Side-chain swaps in a minibinder against a terminase gpP N-terminus-related DNA-binding protein

The target was a terminase gpP N-terminus-related DNA-binding protein from Actinomycetes.

Target sequence: MNVSYSREQRREALKVYRRTGSVTKTILLLGYPGRWTLHKWIREAGKPVSKPKRAQRLTHYPFKTKLSAVEMFSKGARPGQIASQLGLRSPMSVYSWVERYRQEGEWGLMSRKERG

Starting binder: SELDRRLDNVLSQIESLPVFSEKIEDAIDKLLFYVLEYIDKYGVYSEDFMNDVRGVINFMKREVGSPRFDKLMDELLSFIEEYLIEKAEEAAQ

Predicted structure:
């Protein structure tokens, strides 16, 4: 497997991705790159010139928001819908909170400080 | 980099498993986007963020329930964490 890619290969992969809108289809059509590398290229190509990102603070969600997400999921709402309705930055947090709730109940949704 | 090769390789192995499904594929792609977005926005190591990543990994392991998948997902988790530490160190320079 070729672990080093030329600028031309990267450019071609991004062109195919823009056409297909799909990481999987792009890799199937071209036979390269690996899935992680393609995600990196897509992210890099989409960056605007902007302020340093390290100045931003990580958003902390209150316990009630996490509990609401878990309750919505238990009623059949999809994580994308839940993220949209609750104003979450990513649906990935819903999956994490559901799993923590399955393991530890409400304790799994509390921060270390909230647990005491 | 070497971590990029390891990440590509473990993902290729996961994708080759008979239990690999469209649902799991979608969840993995969203996880990879989430990780890269976090690095772009914050550029620091966070135990809270890594707990979210671990939770997503454990969710998928529960959904699949395969020892081979579990092993590969644990490797993926390890490589993601190593990648985050490396990027946090680079950002501090």

All structures and effects described here came from computation, and none was measured in an experiment.

The first round, D8->N/L31->K/L32->I, was predicted to weaken binding. N8 kept the aspartate's hydrogen bonds to target W36 and T37 and also reached the R35 backbone, while I32 kept the leucine's contacts. K31 lost a faint touch on target M92, and the binder shifted. Either charge change could have been responsible.

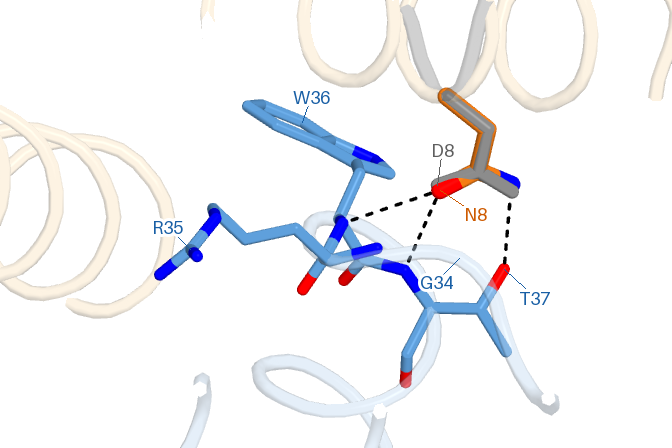
D8->N by target G34, R35, W36 and T37, with the old binder overlaid on the new pose (old side chain gray, new orange, target blue). Here and below, any dashes link polar atoms that lie close in one sampled model; the discussion ignores those that don't recur across predictions.

L7->F/L32->I/K41->E left predicted binding about the same. F7 still lay against target W36, and I32 against R35, W36 and H39. E41 turned a likely repulsion from target R89 into a salt bridge, but that brought no evident net gain.

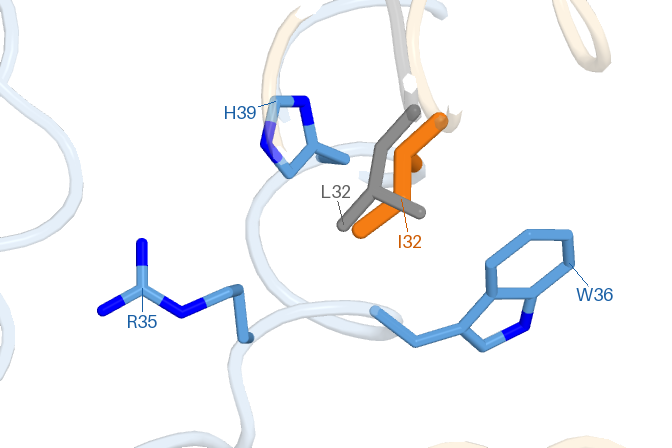
L32->I beside target R35, W36 and H39.

Predicted binding also held steady with D29->H/Y34->Q/F59->W. H29 gave up the salt bridge to target R35 and the hydrogen bond to H39, Q34 added a hydrogen bond to target S90, and W59 stayed on the target's F73, Y95 and V98. Gains and losses may have cancelled.

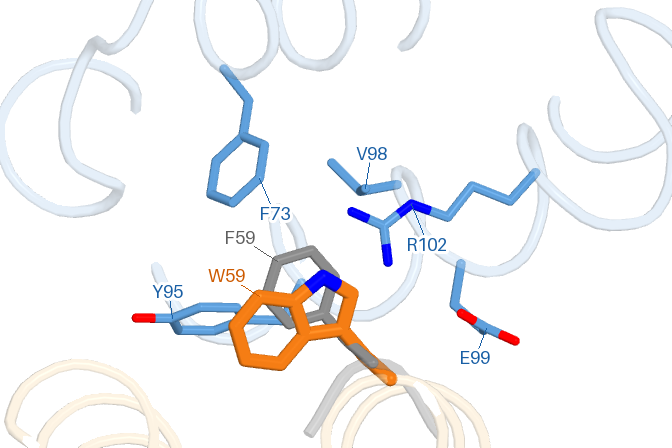
F59->W among target F73, Y95, V98, E99 and R102.

Next, L32->Q/Y38->E/E63->D weakened predicted binding. Q32 added a hydrogen bond to the target's W36 backbone, and E38 traded contact with target L58 for a salt bridge to R57. The shorter D63 no longer reached target R102. That loss, or the cost of stripping water from Q32, may have outweighed the new bonds.

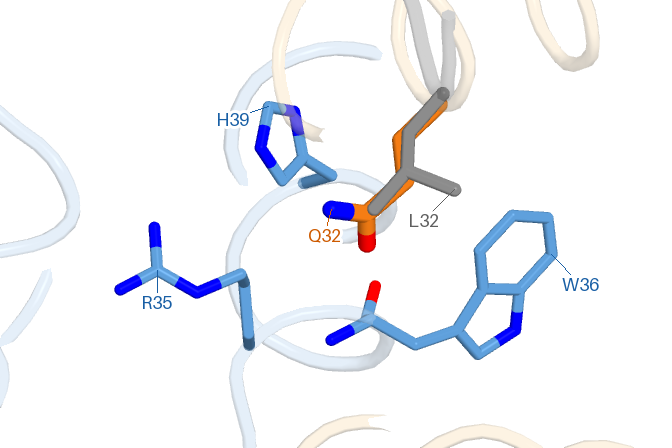
L32->Q beside target R35, W36 and H39.

R5->N/L32->I/K41->E was predicted to strengthen binding, and this design replaced the starting binder as the parent. Where R5 had rested on target V3, N5 hydrogen-bonded to N2 and the backbone of M1 and V3. I32 kept its packing and E41 paired with target R89. Those two swaps had made no net difference alongside L7->F, which pointed to N5 without isolating it.

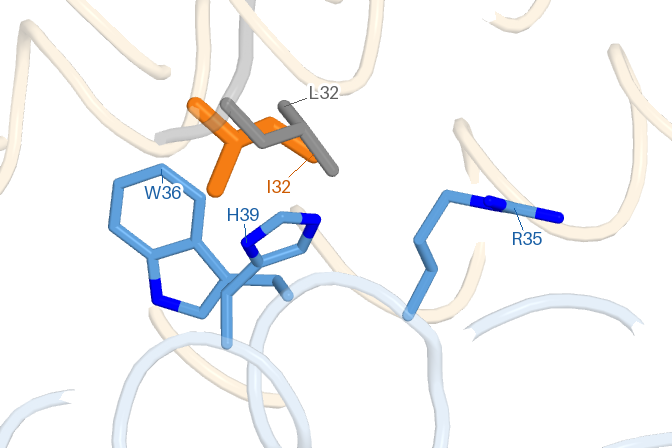
L32->I with target R35, W36 and H39.

On this parent, L7->I/E15->S/D26->E made little difference to predicted binding. I7 still met target W36, but S15 lost the salt bridge to target R35 and E26 the hydrogen bond to target Y95. Binder E25 picked up R35, perhaps compensating.

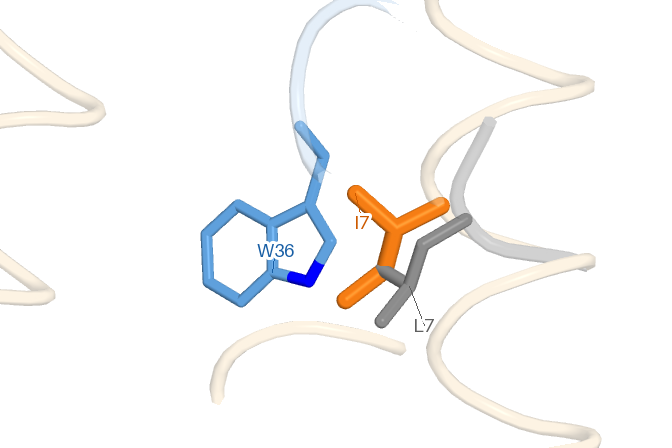
L7->I next to target W36.

F33->Q/Y42->Q/V56->E was likewise predicted to be neutral. Q33 settled against target H39, while Q42 lost the tyrosine's contacts with target K53 and R89. E56 left target Y95 but hydrogen-bonded to the S93 backbone, in what looked like an even trade overall.

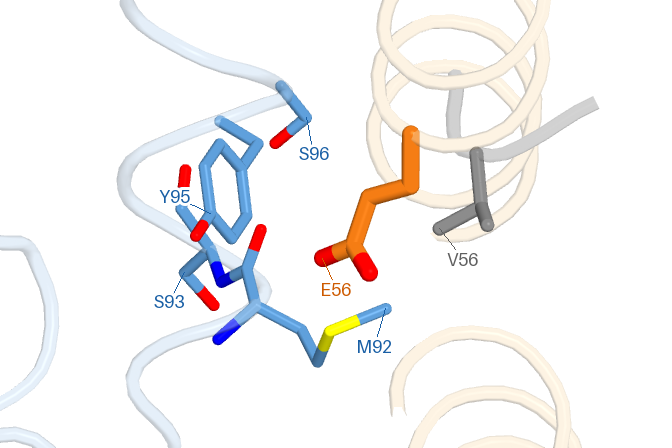
V56->E near target M92, S93, Y95 and S96.

With D29->N/L31->E/E37->D, predicted binding weakened sharply. N29 lost the salt bridge to target R35 and the hydrogen bond to H39, and the binder moved. D37 gained bonds to target H39 and R43, but E31 pressed a charge against target M92 and Y95, probably a poor match for that largely nonpolar surface.

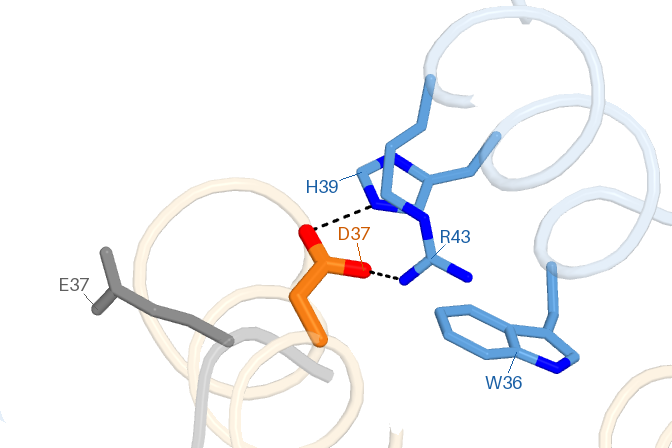
E37->D near target W36, H39 and R43.

E22->K/D40->G/G55->D had essentially no predicted effect. K22 and G40 dropped salt bridges to target R78 and R43. In return, D55 hydrogen-bonded to target S96 and paired with R100 where glycine had made little contact, plausibly balancing the losses.

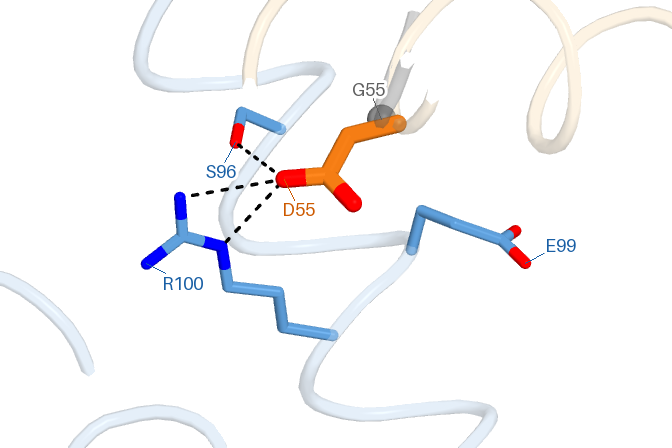
G55->D with target S96, E99 and R100.

A27->I/F33->D/G55->N was predicted to strengthen binding greatly, and all three swaps passed into the parent. I27 offered target Y95 a larger nonpolar side chain than alanine had. D33 hydrogen-bonded to target H39, which the phenylalanine had only grazed. N55 hydrogen-bonded to target S96 and lay against E99. Each appeared to fill an underused spot, although their shares could not be separated.

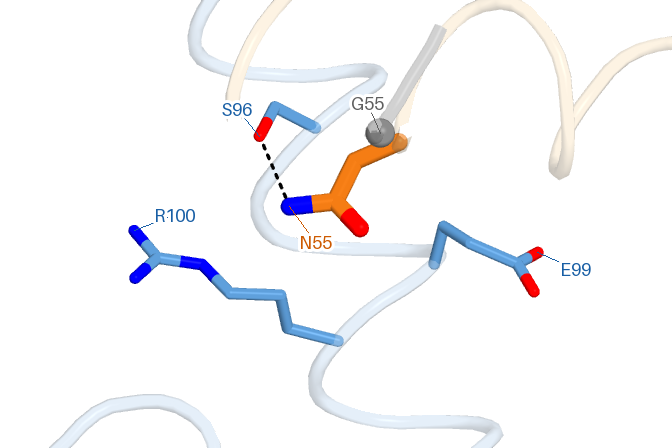
G55->N with target S96, E99 and R100.

Against that parent, L36->E/E37->R/Y38->T weakened predicted binding. E36 lost the leucine's packing against target W36 and K40. R37 withdrew from target R43, as might be expected of like charges, and binder D33 lost its bond to target H39. Position 38 had no lasting contact before or after.

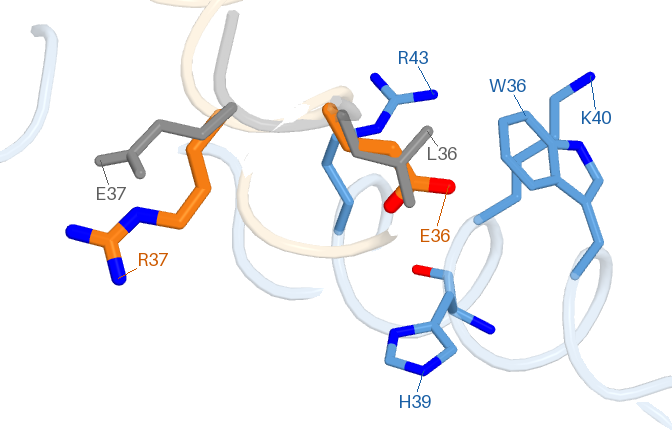
L36->E/E37->R by target W36, H39, K40 and R43.

The round with N5->Q/L31->V/F49->Y was also predicted to weaken binding. The longer Q5 rested on target V3 and lost the hydrogen bond to N2, suggesting that the amide's reach mattered. V31 stayed on target M92, and a new contact between Y49 and target L58 was apparently too little to compensate.

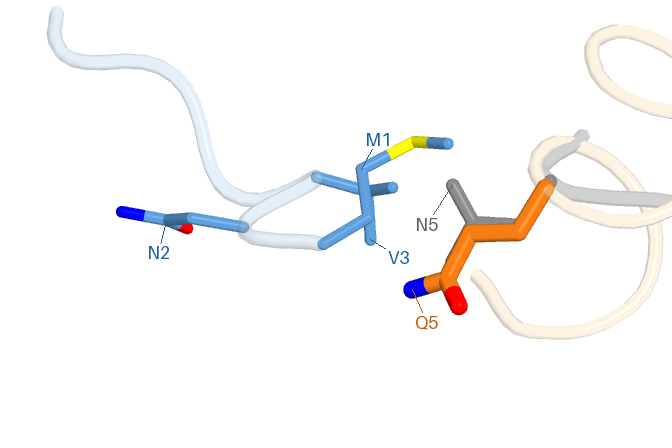
N5->Q beside target M1, N2 and V3.

D8->P/Y42->L/G43->N gave weaker predicted binding. Proline could not replace the aspartate's hydrogen bonds to target W36 and T37, and it may have distorted the binder's first helix, since D4 also let go of target W36. In the binder's loop, L42 lost target Q56 and R57, and N43 found no partner.

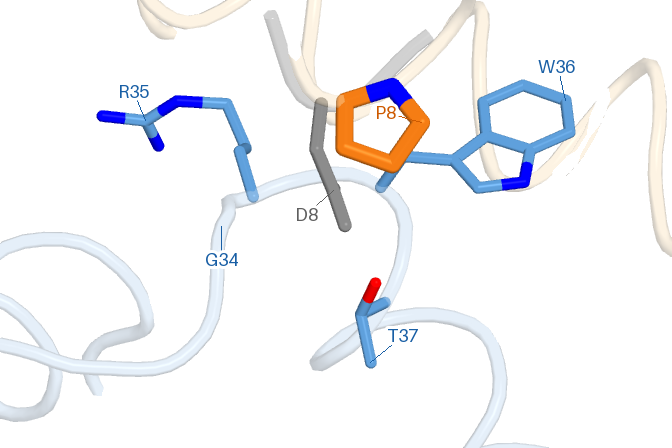
D8->P by target G34, R35, W36 and T37.

For E2->K/L7->Y/K30->E, the prediction was again weakened binding. Like the residues they replaced, K2 brushed target N2, Y7 sat on target W36 and E30 on target M92. Binder Y83 lost a hydrogen bond to target K40, but other bonds formed, so the contacts gave no clear explanation.

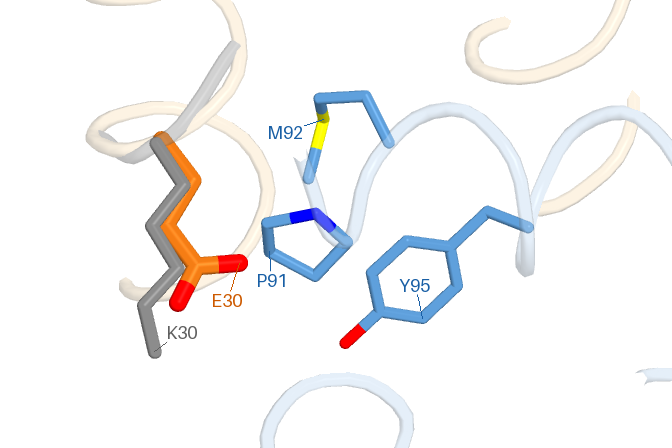
K30->E near target P91, M92 and Y95.

S1->Y/Y38->W/R62->I was predicted to weaken binding substantially. Positions 1 and 38 had little or no target contact in either form. R62 had formed a salt bridge with target E99 and lain along R102 despite their like charges, whereas I62 scarcely reached either, making it the likeliest cause.

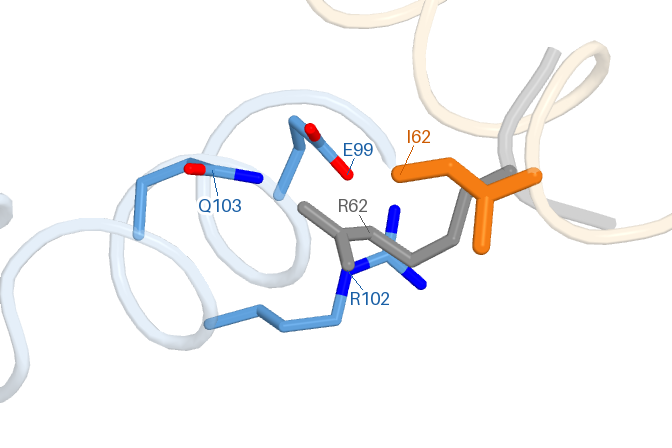
R62->I facing target E99, R102 and Q103.

Predicted binding fell steeply with E15->R/I27->Y/D40->S. R15 put a positive charge by target R35 in place of a salt bridge, S40 lost the bridges to target R43 and K47, and Y27 remained on target Y95. Earlier rounds had tolerated removal of either acid, so the charge reversal, the combined loss or the bulk of Y27 seemed more likely explanations.

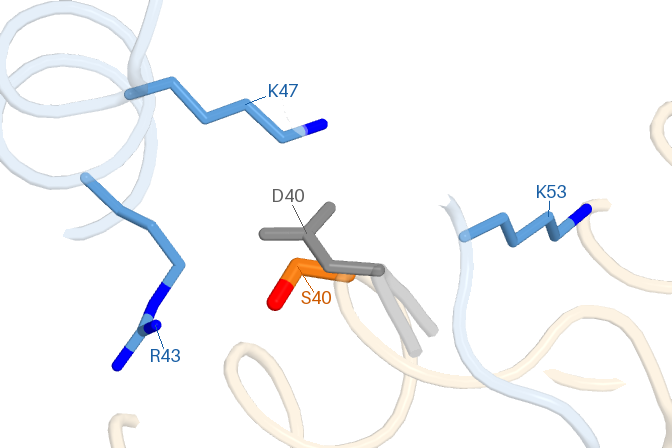
D40->S near target R43, K47 and K53.

D8->Y/L36->Y/Y42->Q greatly weakened predicted binding. Y8 lost the hydrogen bonds to target W36 and T37, and binder D4 again came away from W36. Y36 gained a hydrogen bond to that tryptophan, while Q42 only skimmed target Q56 and R57. Q42 had appeared in a neutral round, so suspicion fell more on the bulky tyrosines.

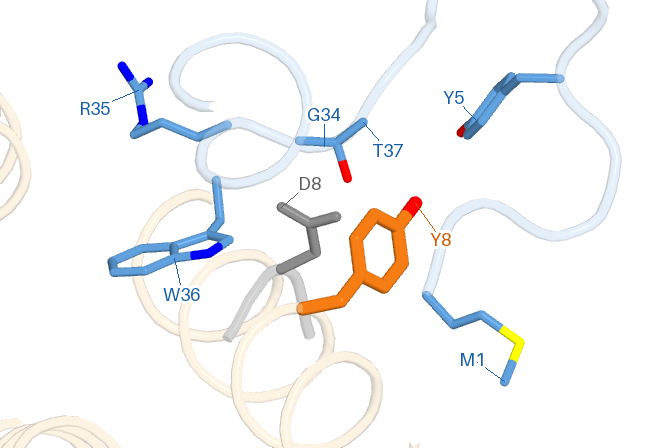
D8->Y with target Y5, G34, R35, W36 and T37.

L31->K/I32->L/D40->E was predicted to leave binding much weaker. K31 largely came off target M92, L32 kept the isoleucine's partners, and E40 held the salt bridge to target R43 but lost K47. Every round with a charge at position 31 had fared worse, hinting at a nonpolar preference, though always with other swaps present.

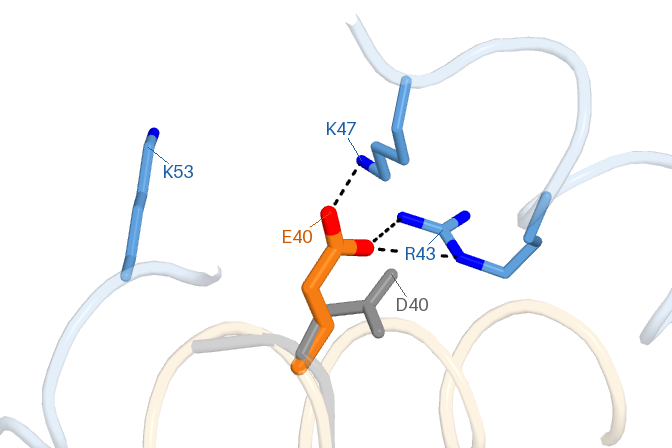
D40->E near target R43, K47 and K53.

L11->N/D29->I/V56->L also weakened predicted binding markedly. N11 retained little of the leucine's contact with target W36, I29 lost the polar bonds to target R35 and H39, and L56 kept target M92 and Y95 but not S96. Since the H29 design had tolerated losing those same bonds, the damage may have been cumulative.

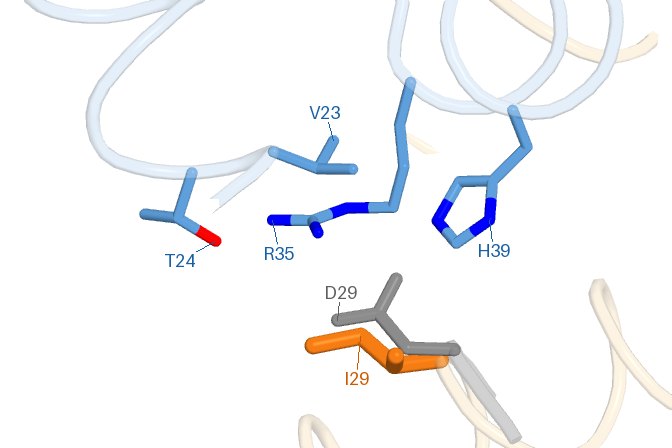
D29->I among target V23, T24, R35 and H39.

The best design overall came from round ten and carried R5->N/A27->I/L32->I/F33->D/K41->E/G55->N. It had a confidently modelled interface and was predicted to bind far more strongly than the starting binder.

Final binder: SELDNRLDNVLSQIESLPVFSEKIEDIIDKLIDYVLEYIDEYGVYSEDFMNDVRNVINFMKREVGSPRFDKLMDELLSFIEEYLIEKAEEAAQ

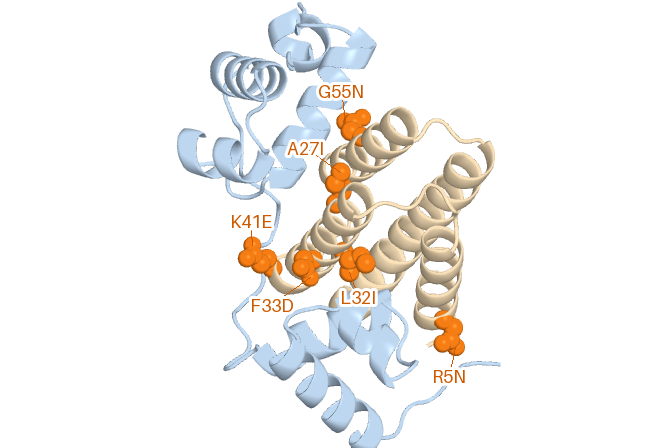
The final complex, with the target pale blue, the binder pale orange and side chains changed from the start as orange spheres.

Overall, the predictions favored nonpolar packing on two target patches, surrounded by well-placed polar groups. Binder L7, L11, I32 and L36 covered target W36, while I27, L31, V56 and an aromatic residue at 59 covered the region around target M92 and Y95. Around the first patch they favored acids: binder D8 at the backbone of target W36 and T37, E15 and D29 by target R35, D33 by target H39, and D40 by target R43 and K47. Short amides suited binder positions 5 and 55, facing target N2 and S96, and arginine suited position 62, opposite target E99.

Because swaps came in groups, preferences at single positions remained inferences. With that limit, the predictions argued against replacing binder D8 or R62, putting a charge at 31, placing positive residues at 15 or 37 beside target arginines, or making the side chains that covered target W36 more polar.